Designing a nanobody against a ferritin-like protein

The target is a ferritin-like domain-containing protein from Gemmatimonadota, or possibly one domain of it.

Target sequence: MTEMKELLKHELGDLLYAERRFLTATRKMSREVEDEMVKDRLERHVKETEGQIERLERAFSAIGEKAKGEKCEAAIGLRDEHDSFKSEENPSKPILEAFDLGSGLRMEHYEIAGYRSAIAIAKVLGEEECVTILRESLAEEEDMANFLEKNAHKVLKRVMQKIEG

The binder is a 117-residue nanobody, numbered sequentially along its chain rather than by an antibody scheme.

Starting design: QVQLVESGGGLVQAGGSLRLSCAASGIDLIDTDTAWYRQDPGKQRALVARITLIDKIDYDDSVKGRFTISRDNAKNTVHLQMNSLKPEDTAVYYCNAWDFMGDLEYWGQGTQVTVSS

The predicted pose of the binder on its target:
């Protein structure tokens, strides 16, 4: 690979691959979490992620390419850590909920970094429509990460109460 | 164990209708791209219709306007409504799912559709 446009295409493909997996993970977390505030936000984030997948398809079109996922080992690894924890540690529901907060936060920051990198490449290439599309998705990921960080202590305190009860 | 089971095939006269069903167990079709493929003798399987995990739908041009794909998440099934059938639609139809939760592809055993003139 010797061209920056090929790198941009590759980065969009990596994001598309990751978003499809994170959509399934977010759906699963929304079913596992019992805290209603977090559950409601995760359900909204499912719809946001569906829109982000659509936007990635539009971003490919904006640069004159067909949408194609590129295998993302990091997305696989983040999903596998959740599945391994669940199967190997056999966590109680409250502990799984606490783990899901951390897993969710890791996924959001992985995506934030990915979107920022793709935007930076698109800007250098002058792909302004692609930049505009990706910024909308980045803002949604930043809001979700901020939500998880700001509400972590309250949710973890409720988890502690369930363990003590 | 993942299983895709097709049903609803059979013999029908030209101009008639059939409804194919694909029932899944062991995976959730909401987390998949699910598709119907057809296979003619001696040929490779060809895409007929696909519904993605975000509910985007694609049709082969030859069936557009005549066939409708849908997913019922509560029953974990995908359907292909086949209207205005032609003898050229005669084939074995396969259900296919790419599961994004498990990163694996699955195929059903197929159902025969025969359209007589």
């Amino acid at each position: 690979m010797t061209e920056m446009k090929e790198l941009l295409k590759h980065e969009l493909g990596d994001l598309l691959y990751a978003e499809r997996r994170f959509l399934t993970a977010t759906r699963k977390m929304s079913r596992e979490v019992e805290d209603e505030m977090v559950k409601d936000r995760l359900e909204r984030h499912v719809k946001e992620t569906e829109g982000q997948i659509e936007r990635l398809e539009r971003a490919f079109s904006a640069i004159g390419e067909k949408a194609k996922g590129e295998k993302c080992e990091a997305a696989i690894g983040l999903r596998d850590e959740h599945d391994s924890f669940k199967s190997e540690e056999n966590p109680s529901k409250p502990i799984l909920e606490a783990f899901d907060l951390g897993s969710g936060l890791r996924m959001e920051h992985y995506e934030i970094a990915g979107y920022r990198s793709a935007i930076a490449i698109a800007k250098v290439l002058g792909e302004e429509e692609c930049v505009t599309i990706l910024r909308e998705s980045l803002a949604e990921e930043e809001d979700m990460a901020n939500f998880l960080e700001k509400n972590a202590h309250k949710v973890l305190k409720r988890v502690m109460q369930k363990i003590e009860g | 164990q993942v299983q895709l089971v097709e049903s609803g095939g059979g013999l029908v006269q030209a101009g008639g209708s059939l409804r194919l069903s694909c029932a899944a167990s062991g995976i959730d079709l909401i987390d998949t791209d699910t598709a119907w493929y057809r296979q003619d003798p001696g040929k490779q399987r060809a895409l007929v219709a696909r519904i993605t995990l975000i509910d985007k739908i694609d049709y082969d041009d030859s069936v557009k306007g005549r066939f409708t794909i849908s997913r019922d998440n509560a029953k974990n099934t995908v359907h292909l409504q086949m209207n205005s059938l032609k003898p050229e639609d005669t084939a074995v139809y396969y259900c296919n799912a790419w599961d994004f939760m498990g990163d694996l592809e699955y195929w059903g055993q197929g159902t025969q559709v025969t359209v007589s003139s």

The target's site is helical. It offers basic Arg20, Arg21, Arg27, Arg31 and Arg79, acidic Glu50, Glu54, Glu57 and Asp83, and uncharged Tyr17, Leu23, Thr24, Ile53 and Ile76. All structures and outcomes here are computed, not measured. Each trial makes substitutions in the binder and is compared with the running best, initially the starting design.

Trial 1. Should the D28T, I54Y and G102S variant bind worse than the running best?

Result: Yes, it is predicted to bind worse, and is set aside. Ile54 in CDR2 had rested against the target's Glu50, Ile53 and Glu54, while Asp28 and Gly102 made little contact. The variant has no reliable pose. Tyrosine may be too bulky at 54, though that substitution is not isolated.

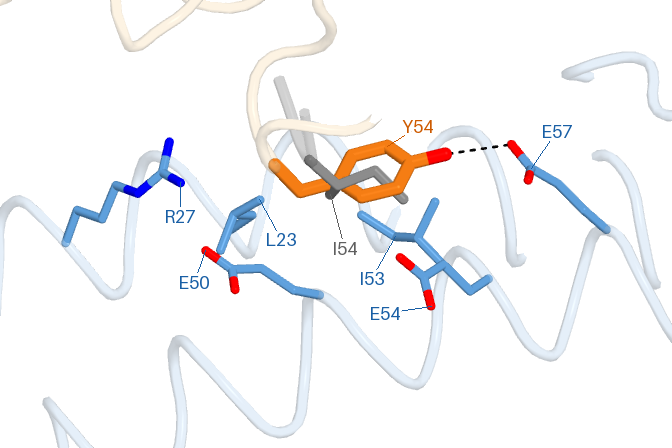
I54Y near the target's Glu50, Ile53 and Glu54, with the old side chain gray, the new one orange and target residues blue. Here and below, any dashes link polar atoms that lie close in one sampled model; only those that persist from model to model count as bonds in the text.

Trial 2. What happens to binding if we go with L53M, K56F and D103I?

Result: Predicted binding gets much weaker. Leu53 had packed against the target's Arg20 and Leu23. Lys56 had formed a salt bridge with the target's Glu57, and CDR3's Asp103 with its Arg21 and Arg79. Hydrophobic replacements cannot pair with those charges, perhaps explaining why no dependable pose emerges.

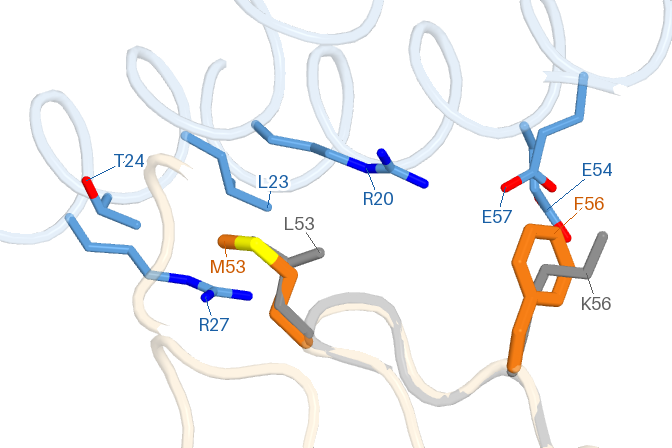
L53M and K56F overlaid on the earlier pose, near the target's Arg20, Leu23 and Glu57.

Trial 3. Could D31K, W98E and M101T weaken the interaction?

Result: Yes, they likely weaken it greatly. Asp31 in CDR1 had paired with the target's Arg27, which a lysine would probably repel. In CDR3, Met101 had leaned on the target's Thr24, and Trp98 had grazed its Arg21. The variant's placement is too uncertain to reveal new contacts.

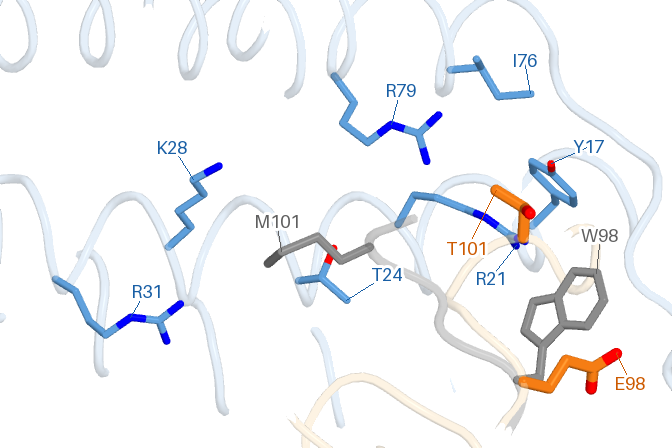
M101T and W98E overlaid on the earlier pose, near the target's Arg21, Thr24 and Arg79.

Trial 4. If we introduce D31T and F100E, does binding go down?

Result: Yes, predicted binding drops sharply, with no settled pose. Threonine gives up Asp31's salt bridge, and glutamate removes the ring that lay against the target's Arg20 and Arg21. Arginine also offers a hydrocarbon stem, so position 100 may need nonpolar packing more than an opposite charge.

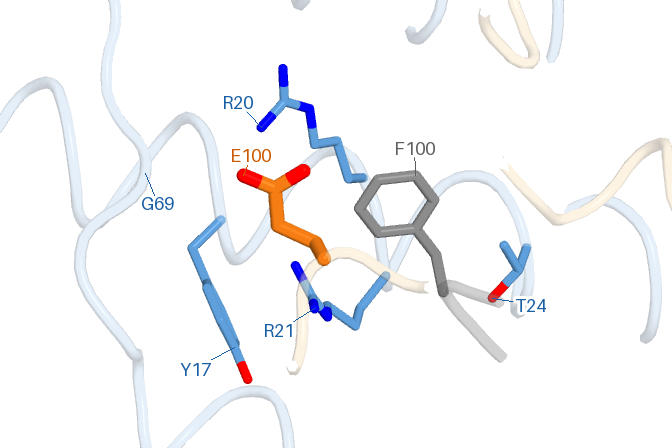
F100E overlaid on the earlier pose, near the target's Arg20 and Arg21.

Trial 5. What are D28E, D31N and F100L likely to do to binding?

Result: They likely enhance it, and this becomes the running best. Glu28 reaches the target's Arg31 for a salt bridge the shorter aspartate lacked. Asn31 stays against the target's Thr24 and trades its salt bridge with Arg27 for a hydrogen bond. Leu100 keeps the packing on the target's Arg20, loses that on Arg21, and adds a backbone hydrogen bond to Arg79. The binder's unchanged Asp33 now pairs with Arg20 too. The new bonds plausibly help, but no single substitution can take the credit.

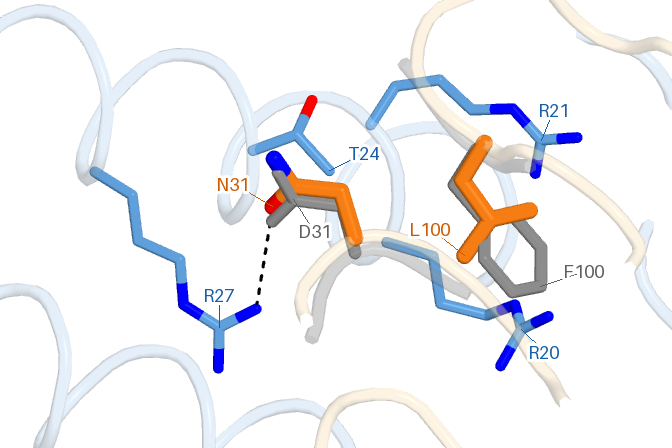
F100L and D31N beside the target's Arg20, Arg21, Thr24 and Arg27.

Trial 6. Should the M101G and L104R variant bind worse than the running best?

Result: No, it should bind better, and both substitutions are carried forward. Gly101 sheds methionine's packing on the target's Thr24 and Lys28 but keeps the backbone hydrogen bond to Arg79. Position 104 makes no lasting contact before or after. The contacts do not explain the gain, though glycine might let CDR3 bend more comfortably.

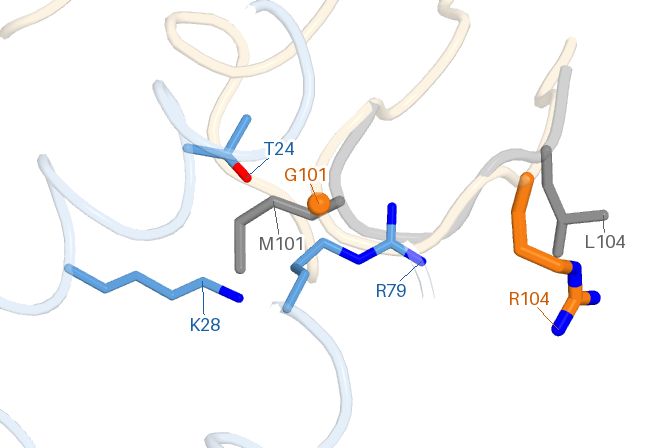
M101G and L104R, with the target's Thr24, Lys28 and Arg79.

Trial 7. What happens to binding with E28R and G101R?

Result: Predicted binding gets far weaker, and the pose becomes unreliable. Glu28 had paired with the target's Arg31, and Gly101 had bonded to its Arg79. Both substitutions put arginine where the target already has one, suggesting repulsion or crowding.

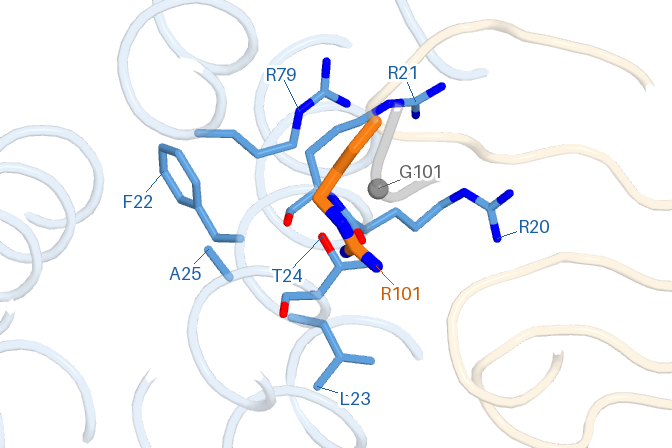
G101R overlaid on the earlier pose, near the target's Arg21, Thr24 and Arg79.

Trial 8. Could N31Q and D103Q weaken the interaction?

Result: Yes, they likely weaken it severely. The longer Gln31 packs against the target's Thr24 and Arg27, but hydrogen-bonds to Thr24's backbone instead of to Arg27. Neutral Gln103 exchanges the salt bridges with the target's Arg21 and Arg79 for a hydrogen bond to Tyr17 and packing on Ile76. The binder's Leu53 also leaves Arg20, and Leu100 and Gly101 lose their backbone bonds to Arg79. The new contacts apparently cannot replace this network.

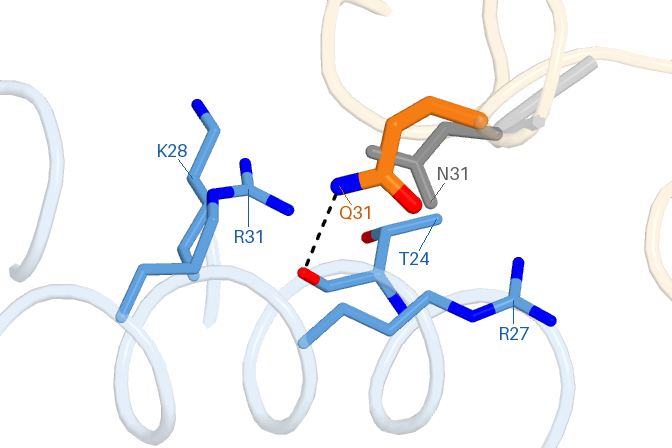
N31Q beside the target's Thr24 and Arg27.

Trial 9. If we introduce L53P and D103Y, does binding go down?

Result: Yes, it is predicted to fall steeply, without a trustworthy pose. Besides packing, Leu53 had made a backbone hydrogen bond to the target's Arg27, and proline could distort that stretch of CDR2. Tyrosine also removes the charge behind Asp103's salt bridges.

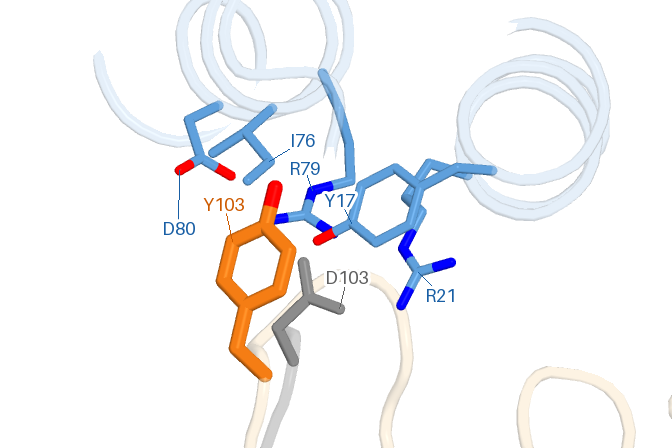
D103Y overlaid on the earlier pose, near the target's Tyr17, Arg21 and Arg79.

Trial 10. What are D33S, L100Y and D103N likely to do to binding?

Result: They likely diminish it greatly, leaving the placement uncertain. Leucine gives way to a larger ring beside the target's Arg20, while the binder loses the acids that paired with Arg20, Arg21 and Arg79. Asparagine nearly matches aspartate in shape, hinting that charge matters at 103.

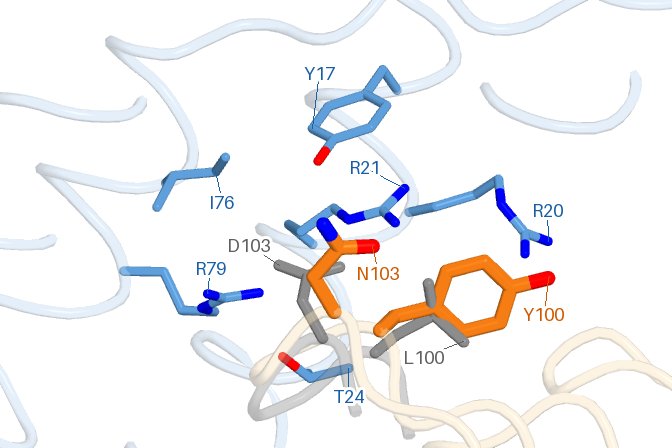
L100Y and D103N overlaid on the earlier pose, near the target's Arg20, Arg21 and Arg79.

Trial 11. Should the D55S and W98Y variant bind worse than the running best?

Result: No, it should bind better, and it becomes the running best. Neither aspartate nor serine at 55 in CDR2 keeps hold of the target. Tyr98 just brushes the target's Arg21, where tryptophan by now had no consistent contact. So small a contact leaves the gain largely unexplained.

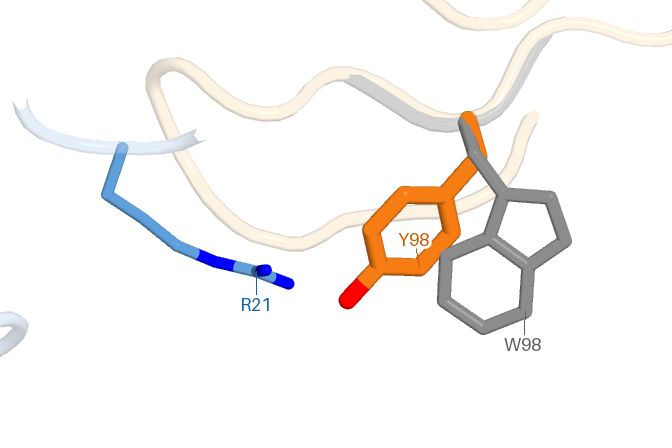
W98Y beside the target's Arg21.

Trial 12. What happens to binding if we go with L53F, Y98L and G102L?

Result: Predicted binding gets much weaker, and no convincing pose remains. Tyr98 and Gly102 had only skimmed the target, whereas Leu53 had nestled against its Arg20 and Leu23. A rigid ring may not fit there, although the CDR3 substitutions could also disturb their loop.

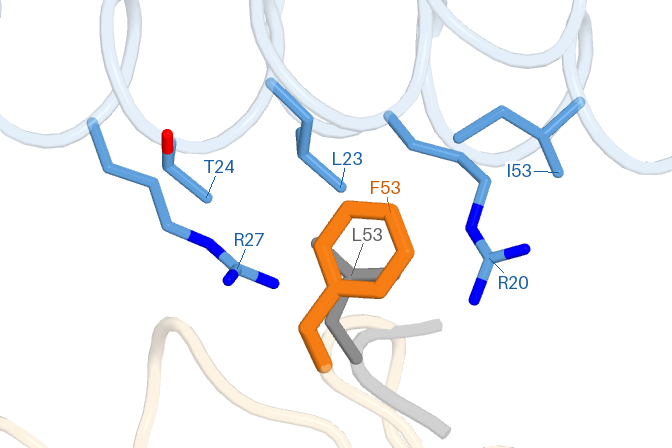
L53F near the target's Arg20, Leu23 and Arg27.

Trial 13. Could L100I, G101I and G102K weaken the interaction?

Result: Yes, they likely weaken it considerably. Ile100 packs against the target's Arg20, Arg21 and Thr24, and Ile101 against its Thr24 and Arg79, while Lys102 finds no steady partner. Both backbone bonds to Arg79 vanish, with Ile100 bonding to Arg21 instead. The binder's Asp103 loses its bridge to Arg79 and gains a hydrogen bond to the target's Tyr17, and Asn31 loses its bond to Arg27. Branching near the backbone may reshape CDR3, at a cost that extra packing cannot repay.

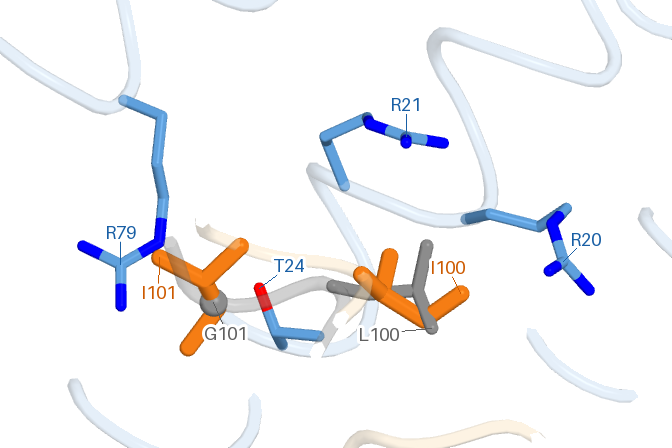
L100I and G101I beside the target's Arg20, Arg21, Thr24 and Arg79.

Trial 14. If we introduce I30T and D103G, does binding go down?

Result: Yes, predicted binding drops a long way. Thr30 in CDR1 keeps the backbone hydrogen bond to the target's Arg27 but loses isoleucine's packing there. Gly103 forfeits both salt bridges and hardly reaches the target's Arg79. A new hydrogen bond from the binder's Tyr98 to Arg21 seems too little compensation.

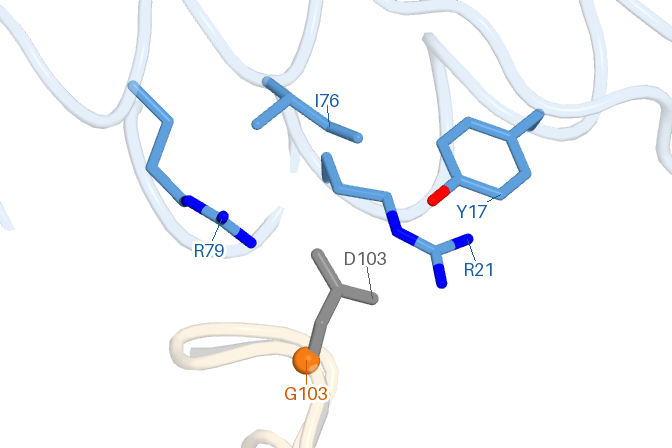
D103G near the target's Arg21 and Arg79.

Trial 15. What are E28R and I54F likely to do to binding?

Result: They likely diminish it sharply, with no credible pose. The charge facing the target's Arg31 is reversed again, and a ring again replaces the isoleucine against its Glu50, Ile53 and Glu54. Repulsion, bulk or both could be responsible.

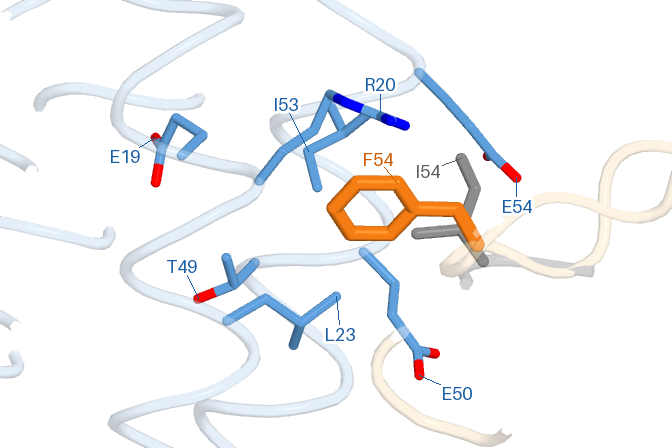
I54F overlaid on the earlier pose, near the target's Glu50, Ile53 and Glu54.

Trial 16. Should the N31D and L53D variant bind worse than the running best?

Result: Yes, it should bind far worse, and its pose is unresolved. Asp31 paired with the target's Arg27 in the starting design, so suspicion falls more on Asp53, which puts a charge where leucine met the target's nonpolar Leu23.

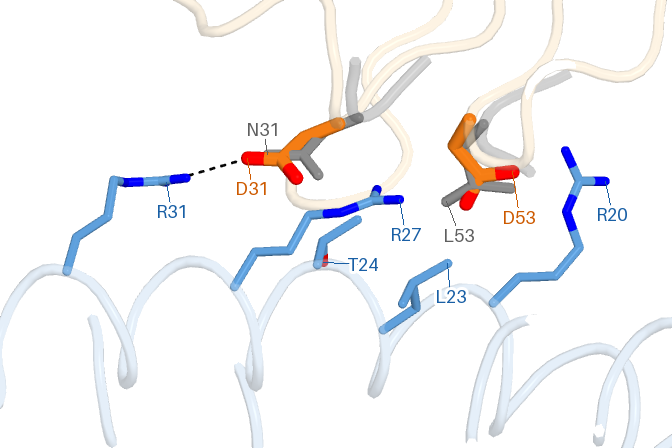
L53D and N31D near the target's Arg20, Leu23 and Arg27.

Trial 17. What happens to binding with I54T, L100Y and G102R?

Result: Predicted binding is roughly unchanged, and the running best stays. The smaller Thr54 still meets the target's Glu50 and Ile53 but loses Glu54. Tyr100 adds packing on the target's Arg21 while keeping its Arg20 contact and backbone bond to Arg79, which Arg102 only grazes. The binder's Asp33 loses its bridge to Arg20. Gains and losses may cancel, and tyrosine at 100 seems unlikely to explain trial 10 by itself.

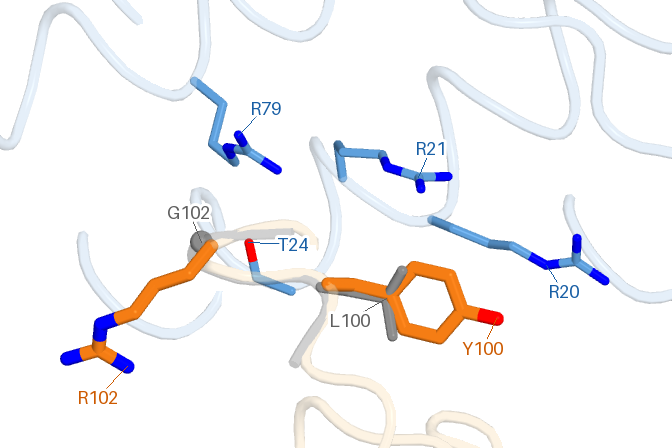
L100Y and G102R beside the target's Arg20, Arg21 and Arg79.

The overall best comes from trial 11 and carries D28E, D31N, D55S, W98Y, F100L, M101G and L104R. It is predicted to bind far better than the starting design, with a confidently modelled interface.

Final design: QVQLVESGGGLVQAGGSLRLSCAASGIELINTDTAWYRQDPGKQRALVARITLISKIDYDDSVKGRFTISRDNAKNTVHLQMNSLKPEDTAVYYCNAYDLGGDREYWGQGTQVTVSS

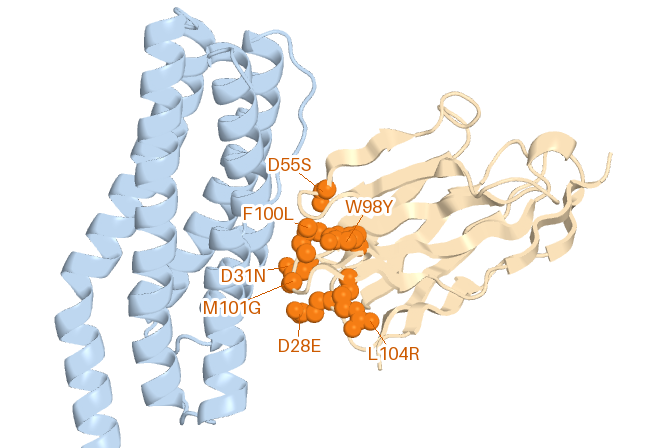
The final complex, with the target pale blue, the binder pale orange and side chains that differ from the start as orange spheres.

What does this target want from a binder? Substitutions always came in groups, so each preference is an inference. The predictions favor acids facing the target's arginines: Glu28 for Arg31, Asp33 for Arg20, and especially Asp103 for Arg21 and Arg79. Every variant lacking Asp103 fares far worse. Lys56 supplies the opposite charge for the target's Glu57.

They also favor medium-sized nonpolar side chains: Ile30 against the target's Arg27, Leu53 against its Arg20 and Leu23, and Ile54 against its Glu50, Ile53 and Glu54. Asn31 suits a hydrogen bond to the target's Arg27. In CDR3, leucine or possibly tyrosine at 100, followed by glycine, preserves the backbone bonds to the target's Arg79.

The predictions argue against positive charge at binder positions 28, 31 and 101, replacing Leu53, aromatic rings at 54, and added packing that costs CDR3 its hold on the target's Arg79.